# Redesigning an antibody against a bacterial DUF5615 protein

The most distinctive residue of this site was the target's very first, a methionine that met two heavy-chain loops at once. The target was a bacterial DUF5615 domain-containing protein, and the binder an antibody Fv.

Target sequence: MRILLDENVDRRLKRDFTGGHEVVTVAEAGWVGKSNGEFLKLAEREFDVLLSTDKGIPHQQNLSGFDLTVLLLRARSNAYEDLAPLMDEVNAALESVESGTVVRISSDR

Starting antibody: VH: QVQLQQPGAELVKPGASVKLSCKASGYTFTSYPMHWVKQRPGRGLEWIGRINTYNGKAKYNEKFKSKATLTVDKPSSTAYMQLSSLTSEDSAVYYCARMPVTEIGDSDYWGQGTTLTVSS VL: QAVVTQESALTTSPGETVTLTCRSSTGPIGLGILANWVQEKPDHLFTGLIGGTNIRDPGVPARFSGSLIGDKAALTITGAQTEDEAIYFCALYYSKRFVFGGGTKLTVL

Numbering ran sequentially along each chain, without an antibody scheme. Each step modified the parent, meaning the best design so far. All structures and binding changes were computed, and none was checked by experiment.

## Step 1: heavy-chain N55→L + light-chain G32→L

Heavy-chain N55, in CDR-H2, grazed target M1 and V97, while light-chain G32, in CDR-L1, had no stable partner. Predicted affinity fell sharply, and the parent stayed. The variant could not be placed reliably on the target, and the sparse original contacts did not explain why.

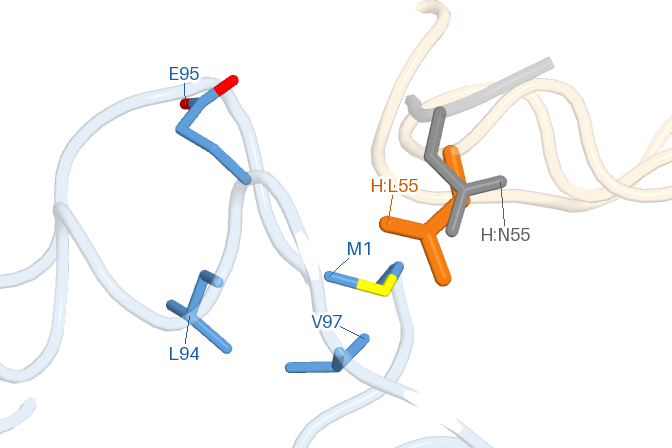
Heavy-chain N55→L is shown near target M1 and V97, with the old side chain gray, the new one orange and target residues blue. Throughout, dashed lines are the polar contacts of just the one model drawn; the description keeps to bonds found in a majority of the models.

## Step 2: heavy-chain N52→Y + Y54→S + V101→T + light-chain S95→P

Heavy-chain N52 and Y54 rested on target M1, and the tyrosine also touched target G19 and H21 and hydrogen-bonded to E95. Heavy-chain V101 met target E46, whereas light-chain S95 lacked a partner. The result was a large predicted loss, with no dependable bound structure. Losing the ring at heavy-chain 54 may have uncovered the methionine patch, although that substitution was not tested alone.

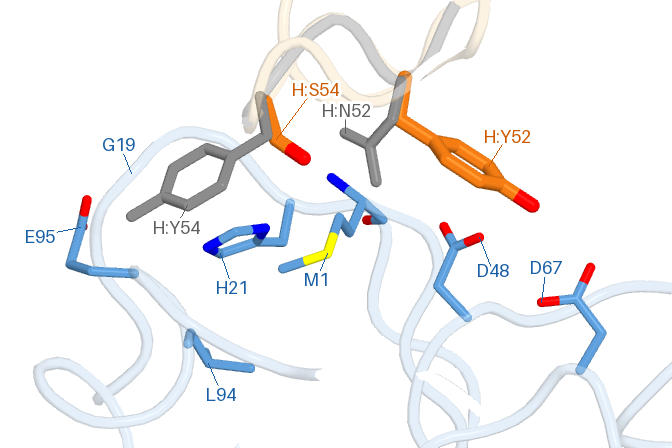
Heavy-chain Y54→S + N52→Y appear beside target M1, G19, H21 and E95.

## Step 3: heavy-chain N52→S + Y54→V + light-chain Y93→F + S95→V

The same heavy-chain pair over target M1 changed, along with two CDR-L3 residues. Of these, only light-chain Y93 had engaged the target, lying against R45 and bonding to its backbone. Predicted affinity dropped steeply, and no convincing binding mode emerged. Valine offers less surface than tyrosine, and phenylalanine lacks its hydroxyl, so both patches may have suffered.

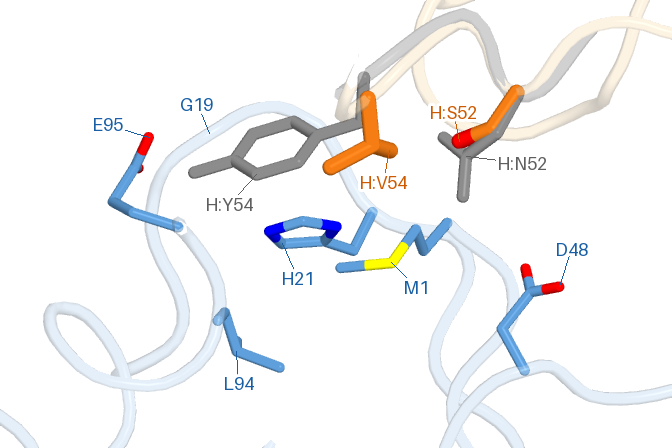
Heavy-chain Y54→V + N52→S are drawn with target M1, H21 and E95.

## Step 4: heavy-chain T30→I + R50→S + V101→E

Heavy-chain T30, in CDR-H1, hydrogen-bonded to the backbone of target M1, G19 and G20. Heavy-chain R50 formed a salt bridge with target D48, and heavy-chain V101 touched target E46. A large predicted loss left the starting design as parent. With no trustworthy structure, the plausible causes were the missing threonine hydroxyl and a more negative binder facing acidic residues.

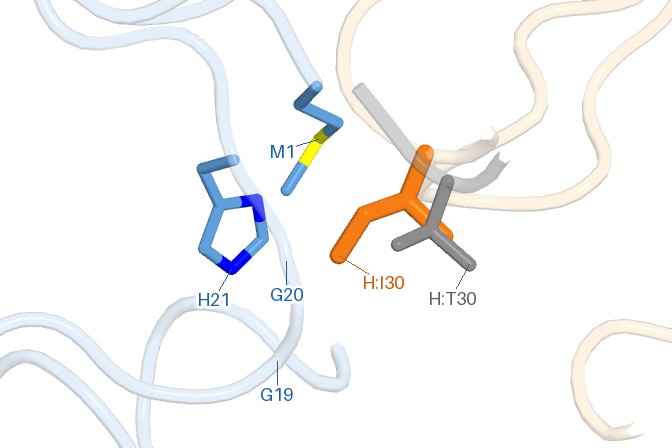
Heavy-chain T30→I is shown against target M1, G19, G20 and H21.

## Step 5: heavy-chain S31→A + K57→N + T102→S + light-chain L31→E

Heavy-chain S31 bonded to target G20 and lay against H21 and E22. Heavy-chain K57 skimmed target V97 and E98, and the other two residues made no lasting contact. Predicted affinity rose, and all four substitutions entered the parent.

Heavy-chain A31 kept the packing and the bond between backbones, which needs no hydroxyl. Heavy-chain N57 had no partner, and heavy-chain S102 brushed target R2 and E46. Light-chain E31 gained a backbone hydrogen bond with target R45, and light-chain K96 gained a salt bridge to target D48. These polar links may have outweighed the lost serine bond.

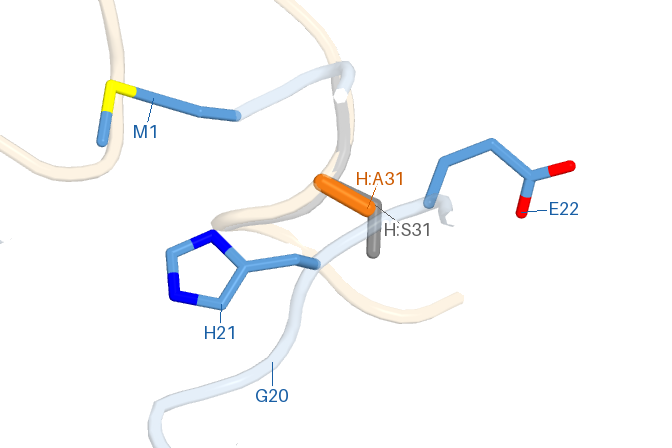
Heavy-chain S31→A sits beside target G20, H21 and E22.

## Step 6: heavy-chain Y54→F + light-chain G32→L

Heavy-chain Y54 covered the target M1 patch and bonded to E95, while light-chain G32 was still unengaged. The pair brought a predicted gain and was carried forward.

Heavy-chain F54 gave up the hydrogen bond but kept the packing and added target L94. Light-chain L32 settled against target K41, whose long hydrocarbon stem can suit leucine. Elsewhere, light-chain E31 formed a salt bridge with target K34, while heavy-chain D106 lost its bridge to target R2. Added nonpolar contact probably helped, though neither substitution could take sole credit.

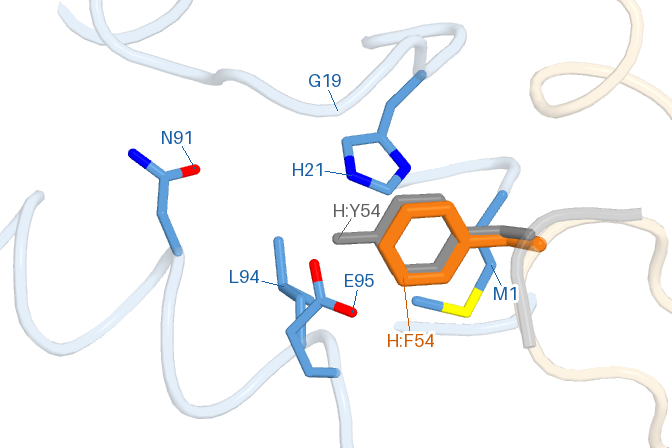
Heavy-chain Y54→F is pictured among target M1, H21, L94 and E95.

## Step 7: heavy-chain A31→Y + light-chain L34→Y + K96→H

Heavy-chain A31 lay along target G20 to E22, and light-chain L34 against target R45. Light-chain K96, in CDR-L3, bridged target D48 and D67 and bonded to the backbone of F47 and D67. Predicted affinity fell far below the parent's, and the complex could not be modelled with confidence. The tyrosines may have crowded the interface, and histidine, shorter and mostly neutral, probably could not stand in for lysine.

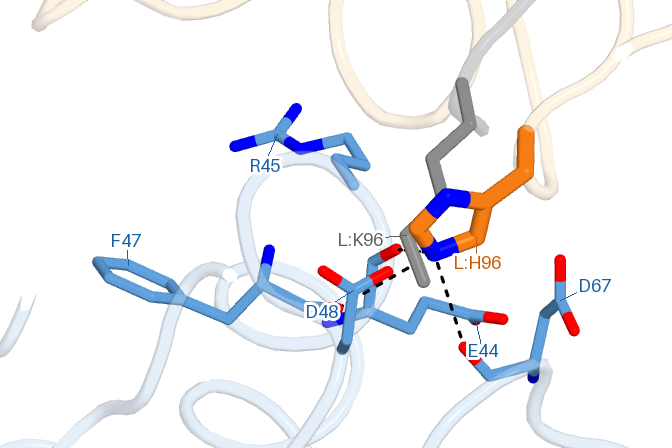
Light-chain K96→H appears with target F47, D48 and D67.

## Step 8: light-chain L32→Y + K96→M

Light-chain L32 touched target K41, and light-chain K96 held the target's two aspartates. The predicted loss was large, and the binding mode uncertain. Methionine approaches lysine's length but lacks its charged tip, suggesting a need for polar bonding here, although the bulkier tyrosine could also have been responsible.

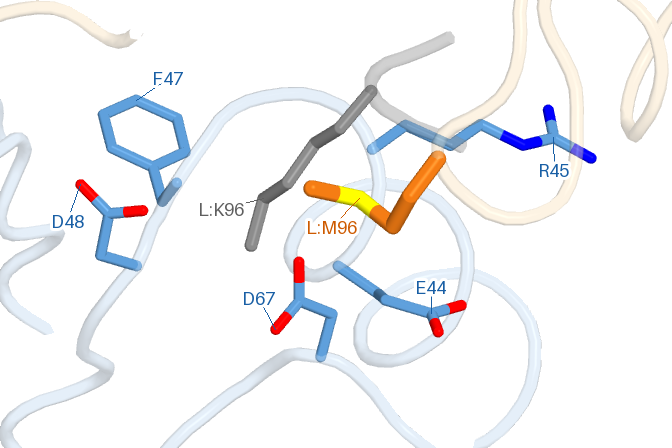
Light-chain K96→M is drawn near target F47, D48 and D67.

## Step 9: heavy-chain N55→D + light-chain L34→F + Y93→E

Light-chain L34 and Y93 both leaned on target R45, while heavy-chain N55 just reached target M1 and V97. Predicted affinity declined sharply.

Both new light-chain residues still touched target R45, and the glutamate traded the tyrosine's backbone bond for a salt bridge. Heavy-chain D55 found no partner. The new bridge may not have repaid the cost of stripping water from a charged group.

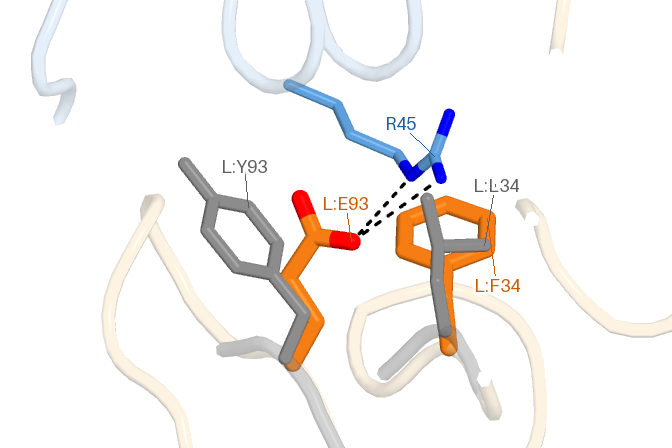
Light-chain Y93→E + L34→F are shown around target R45.

## Step 10: heavy-chain R50→S + F54→M + E103→M + light-chain L32→G

Heavy-chain R50 and E103 formed salt bridges with target D48 and R45, respectively. Heavy-chain F54 covered the methionine patch, and light-chain L32 met target K41. A large predicted loss followed.

Both bridges and the target K41 contact vanished. Heavy-chain M54 reached only target M1, and heavy-chain M103 lay on target E46, which heavy-chain V101 no longer touched. Light-chain E31 also lost target K34, so the damage was probably cumulative.

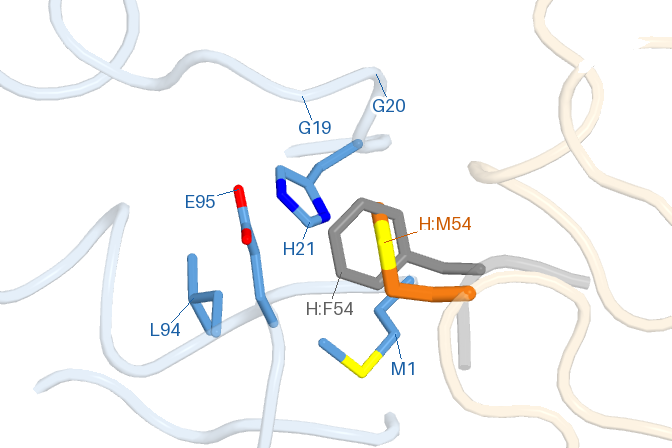
Heavy-chain F54→M appears among target M1, G19, H21, L94 and E95.

## Step 11: heavy-chain T28→I + E103→D + light-chain S95→R + K96→M

Heavy-chain T28 touched target G20, and heavy-chain E103 paired with target R45. Light-chain S95 was unengaged, next to the lysine that held target D48 and D67. Predicted affinity fell steeply, and no reliable complex resulted. Removing that lysine was again a suspect, and the neighboring arginine did not rescue this combination.

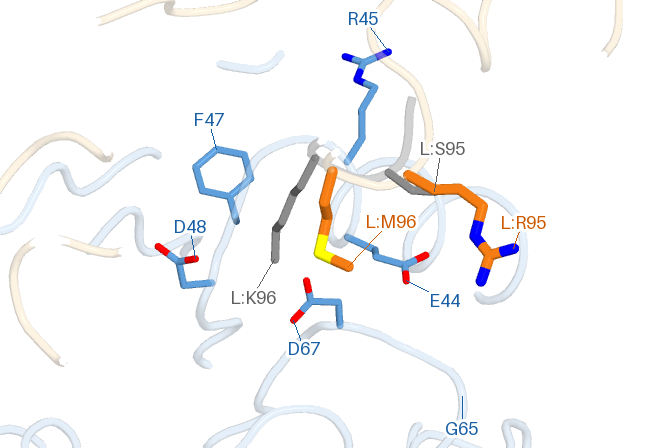
Light-chain K96→M + S95→R are pictured with target F47, D48 and D67.

## Step 12: heavy-chain Y32→F + N52→H + F54→I + light-chain L34→I

Heavy-chain Y32 contacted target E22, heavy-chain N52 and F54 shared target M1, and light-chain L34 met target R45. After a large predicted loss, the step 6 design remained the parent.

The antibody shifted on the target. Heavy-chain H52 gained a hydrogen bond to target D48, but heavy-chain I54 kept only target M1 and E95. Heavy-chain F32 and light-chain I34 disengaged, and heavy-chain T28 and T30 lost contacts too. The few new interactions apparently could not offset this loosening.

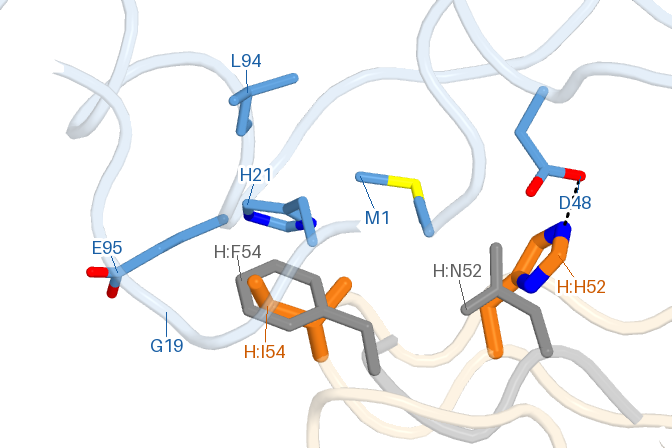
Heavy-chain F54→I + N52→H are shown by target M1, D48 and E95.

## Step 13: heavy-chain N55→L + G105→S + D106→T

Heavy-chain N55 grazed target M1 and V97, while heavy-chain G105 and D106, in CDR-H3, had no stable contacts. Predicted affinity rose, making this variant the parent.

Heavy-chain L55 packed against target M1 and E95, plausibly extending the nonpolar cover. Heavy-chain S105 only brushed target R2, and heavy-chain T106 stayed free. Both leucines from step 1 were now present, so their effect seemed to depend on the surrounding sequence.

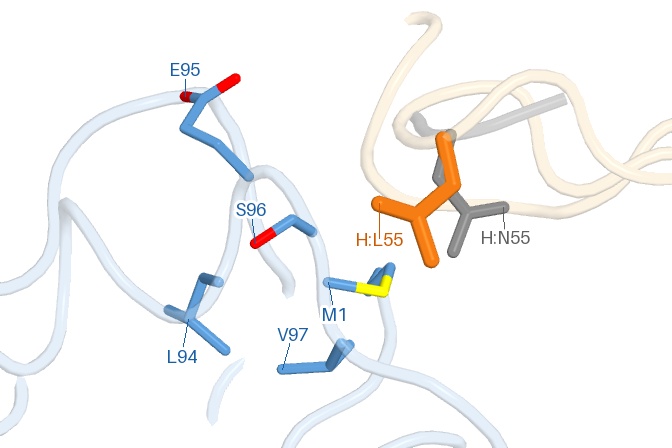
Heavy-chain N55→L is drawn beside target M1, E95 and V97.

## Step 14: heavy-chain V101→A + S102→T + E103→P

All three CDR-H3 residues lay near target E46, and the glutamate also bridged target R45. Predicted affinity was essentially unchanged, so the parent was retained.

Heavy-chain T102 hydrogen-bonded to target E46, while the alanine lost contact and the proline gave up the salt bridge. Light-chain K96 lost its bridge to target D48. The new bond and relief of repulsion between glutamates may have balanced these losses.

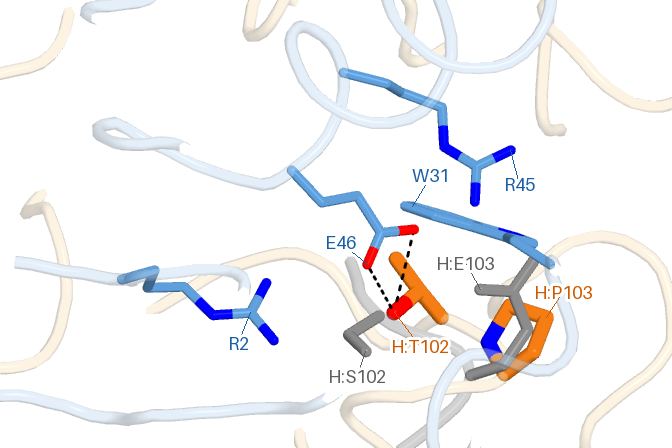
Heavy-chain S102→T + E103→P appear next to target R45 and E46.

## Step 15: heavy-chain T28→N + L55→S + K59→H + S102→Q

In order, the old residues touched target G20, covered M1 and E95, bridged D67 and skimmed E46. The predicted loss was large.

Heavy-chain N28 kept its contact, but heavy-chain S55 and Q102 had none, and heavy-chain H59 scarcely reached target D67. Heavy-chain I104 also left target A29. Losing the leucine's packing together with the salt bridge was the likely cause.

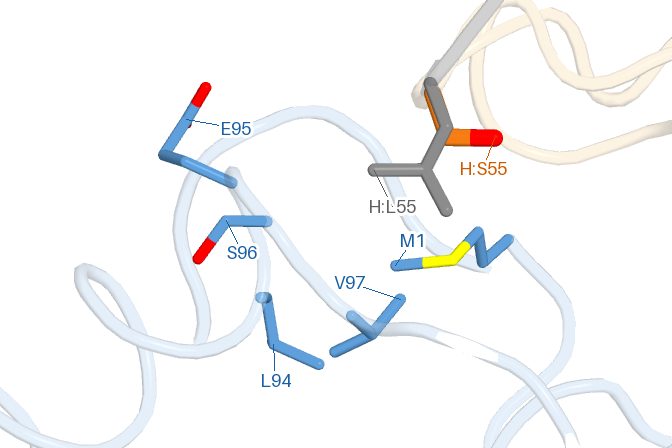
Heavy-chain L55→S is shown near target M1 and E95.

## The final design

The step 13 design was the best overall, with predicted affinity far above the start. It carried heavy-chain S31→A + Y54→F + N55→L + K57→N + T102→S + G105→S + D106→T and light-chain L31→E + G32→L.

Final sequence: VH: QVQLQQPGAELVKPGASVKLSCKASGYTFTAYPMHWVKQRPGRGLEWIGRINTFLGNAKYNEKFKSKATLTVDKPSSTAYMQLSSLTSEDSAVYYCARMPVSEISTSDYWGQGTTLTVSS VL: QAVVTQESALTTSPGETVTLTCRSSTGPIGELILANWVQEKPDHLFTGLIGGTNIRDPGVPARFSGSLIGDKAALTITGAQTEDEAIYFCALYYSKRFVFGGGTKLTVL

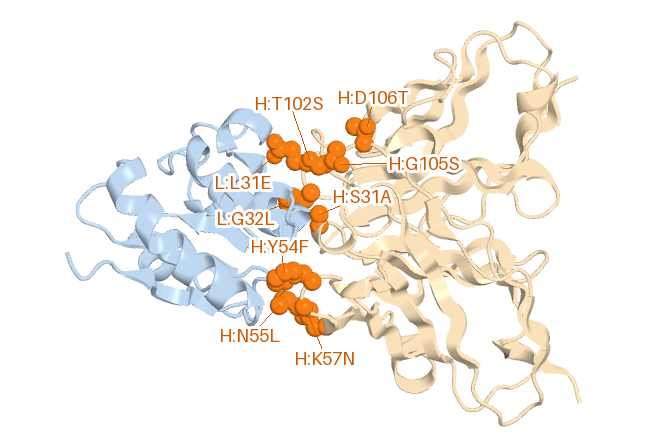
The final complex shows the target in pale blue and the antibody in pale orange, with substituted side chains as orange spheres.

## What this target wanted

Over target M1, the predictions favored a broad nonpolar cover: an aromatic ring at heavy-chain 54, with leucine at 55 and asparagine at 52. Along target G19 to E22, they favored a close-fitting CDR-H1, with threonine at heavy-chain 30 and a small residue at 31.

On the charged side, they favored lysines at light-chain 96 and heavy-chain 59 facing target D67, and light-chain L34 and Y93 against target R45. Light-chain E31 and L32 suited target K34 and K41, respectively. Heavy-chain 101 to 103 tolerated one joint replacement.

The predictions disfavored variants that removed the ring at heavy-chain 54, replaced either lysine, or altered the light-chain pair on target R45. Because substitutions always came in groups, each of these preferences remained an inference.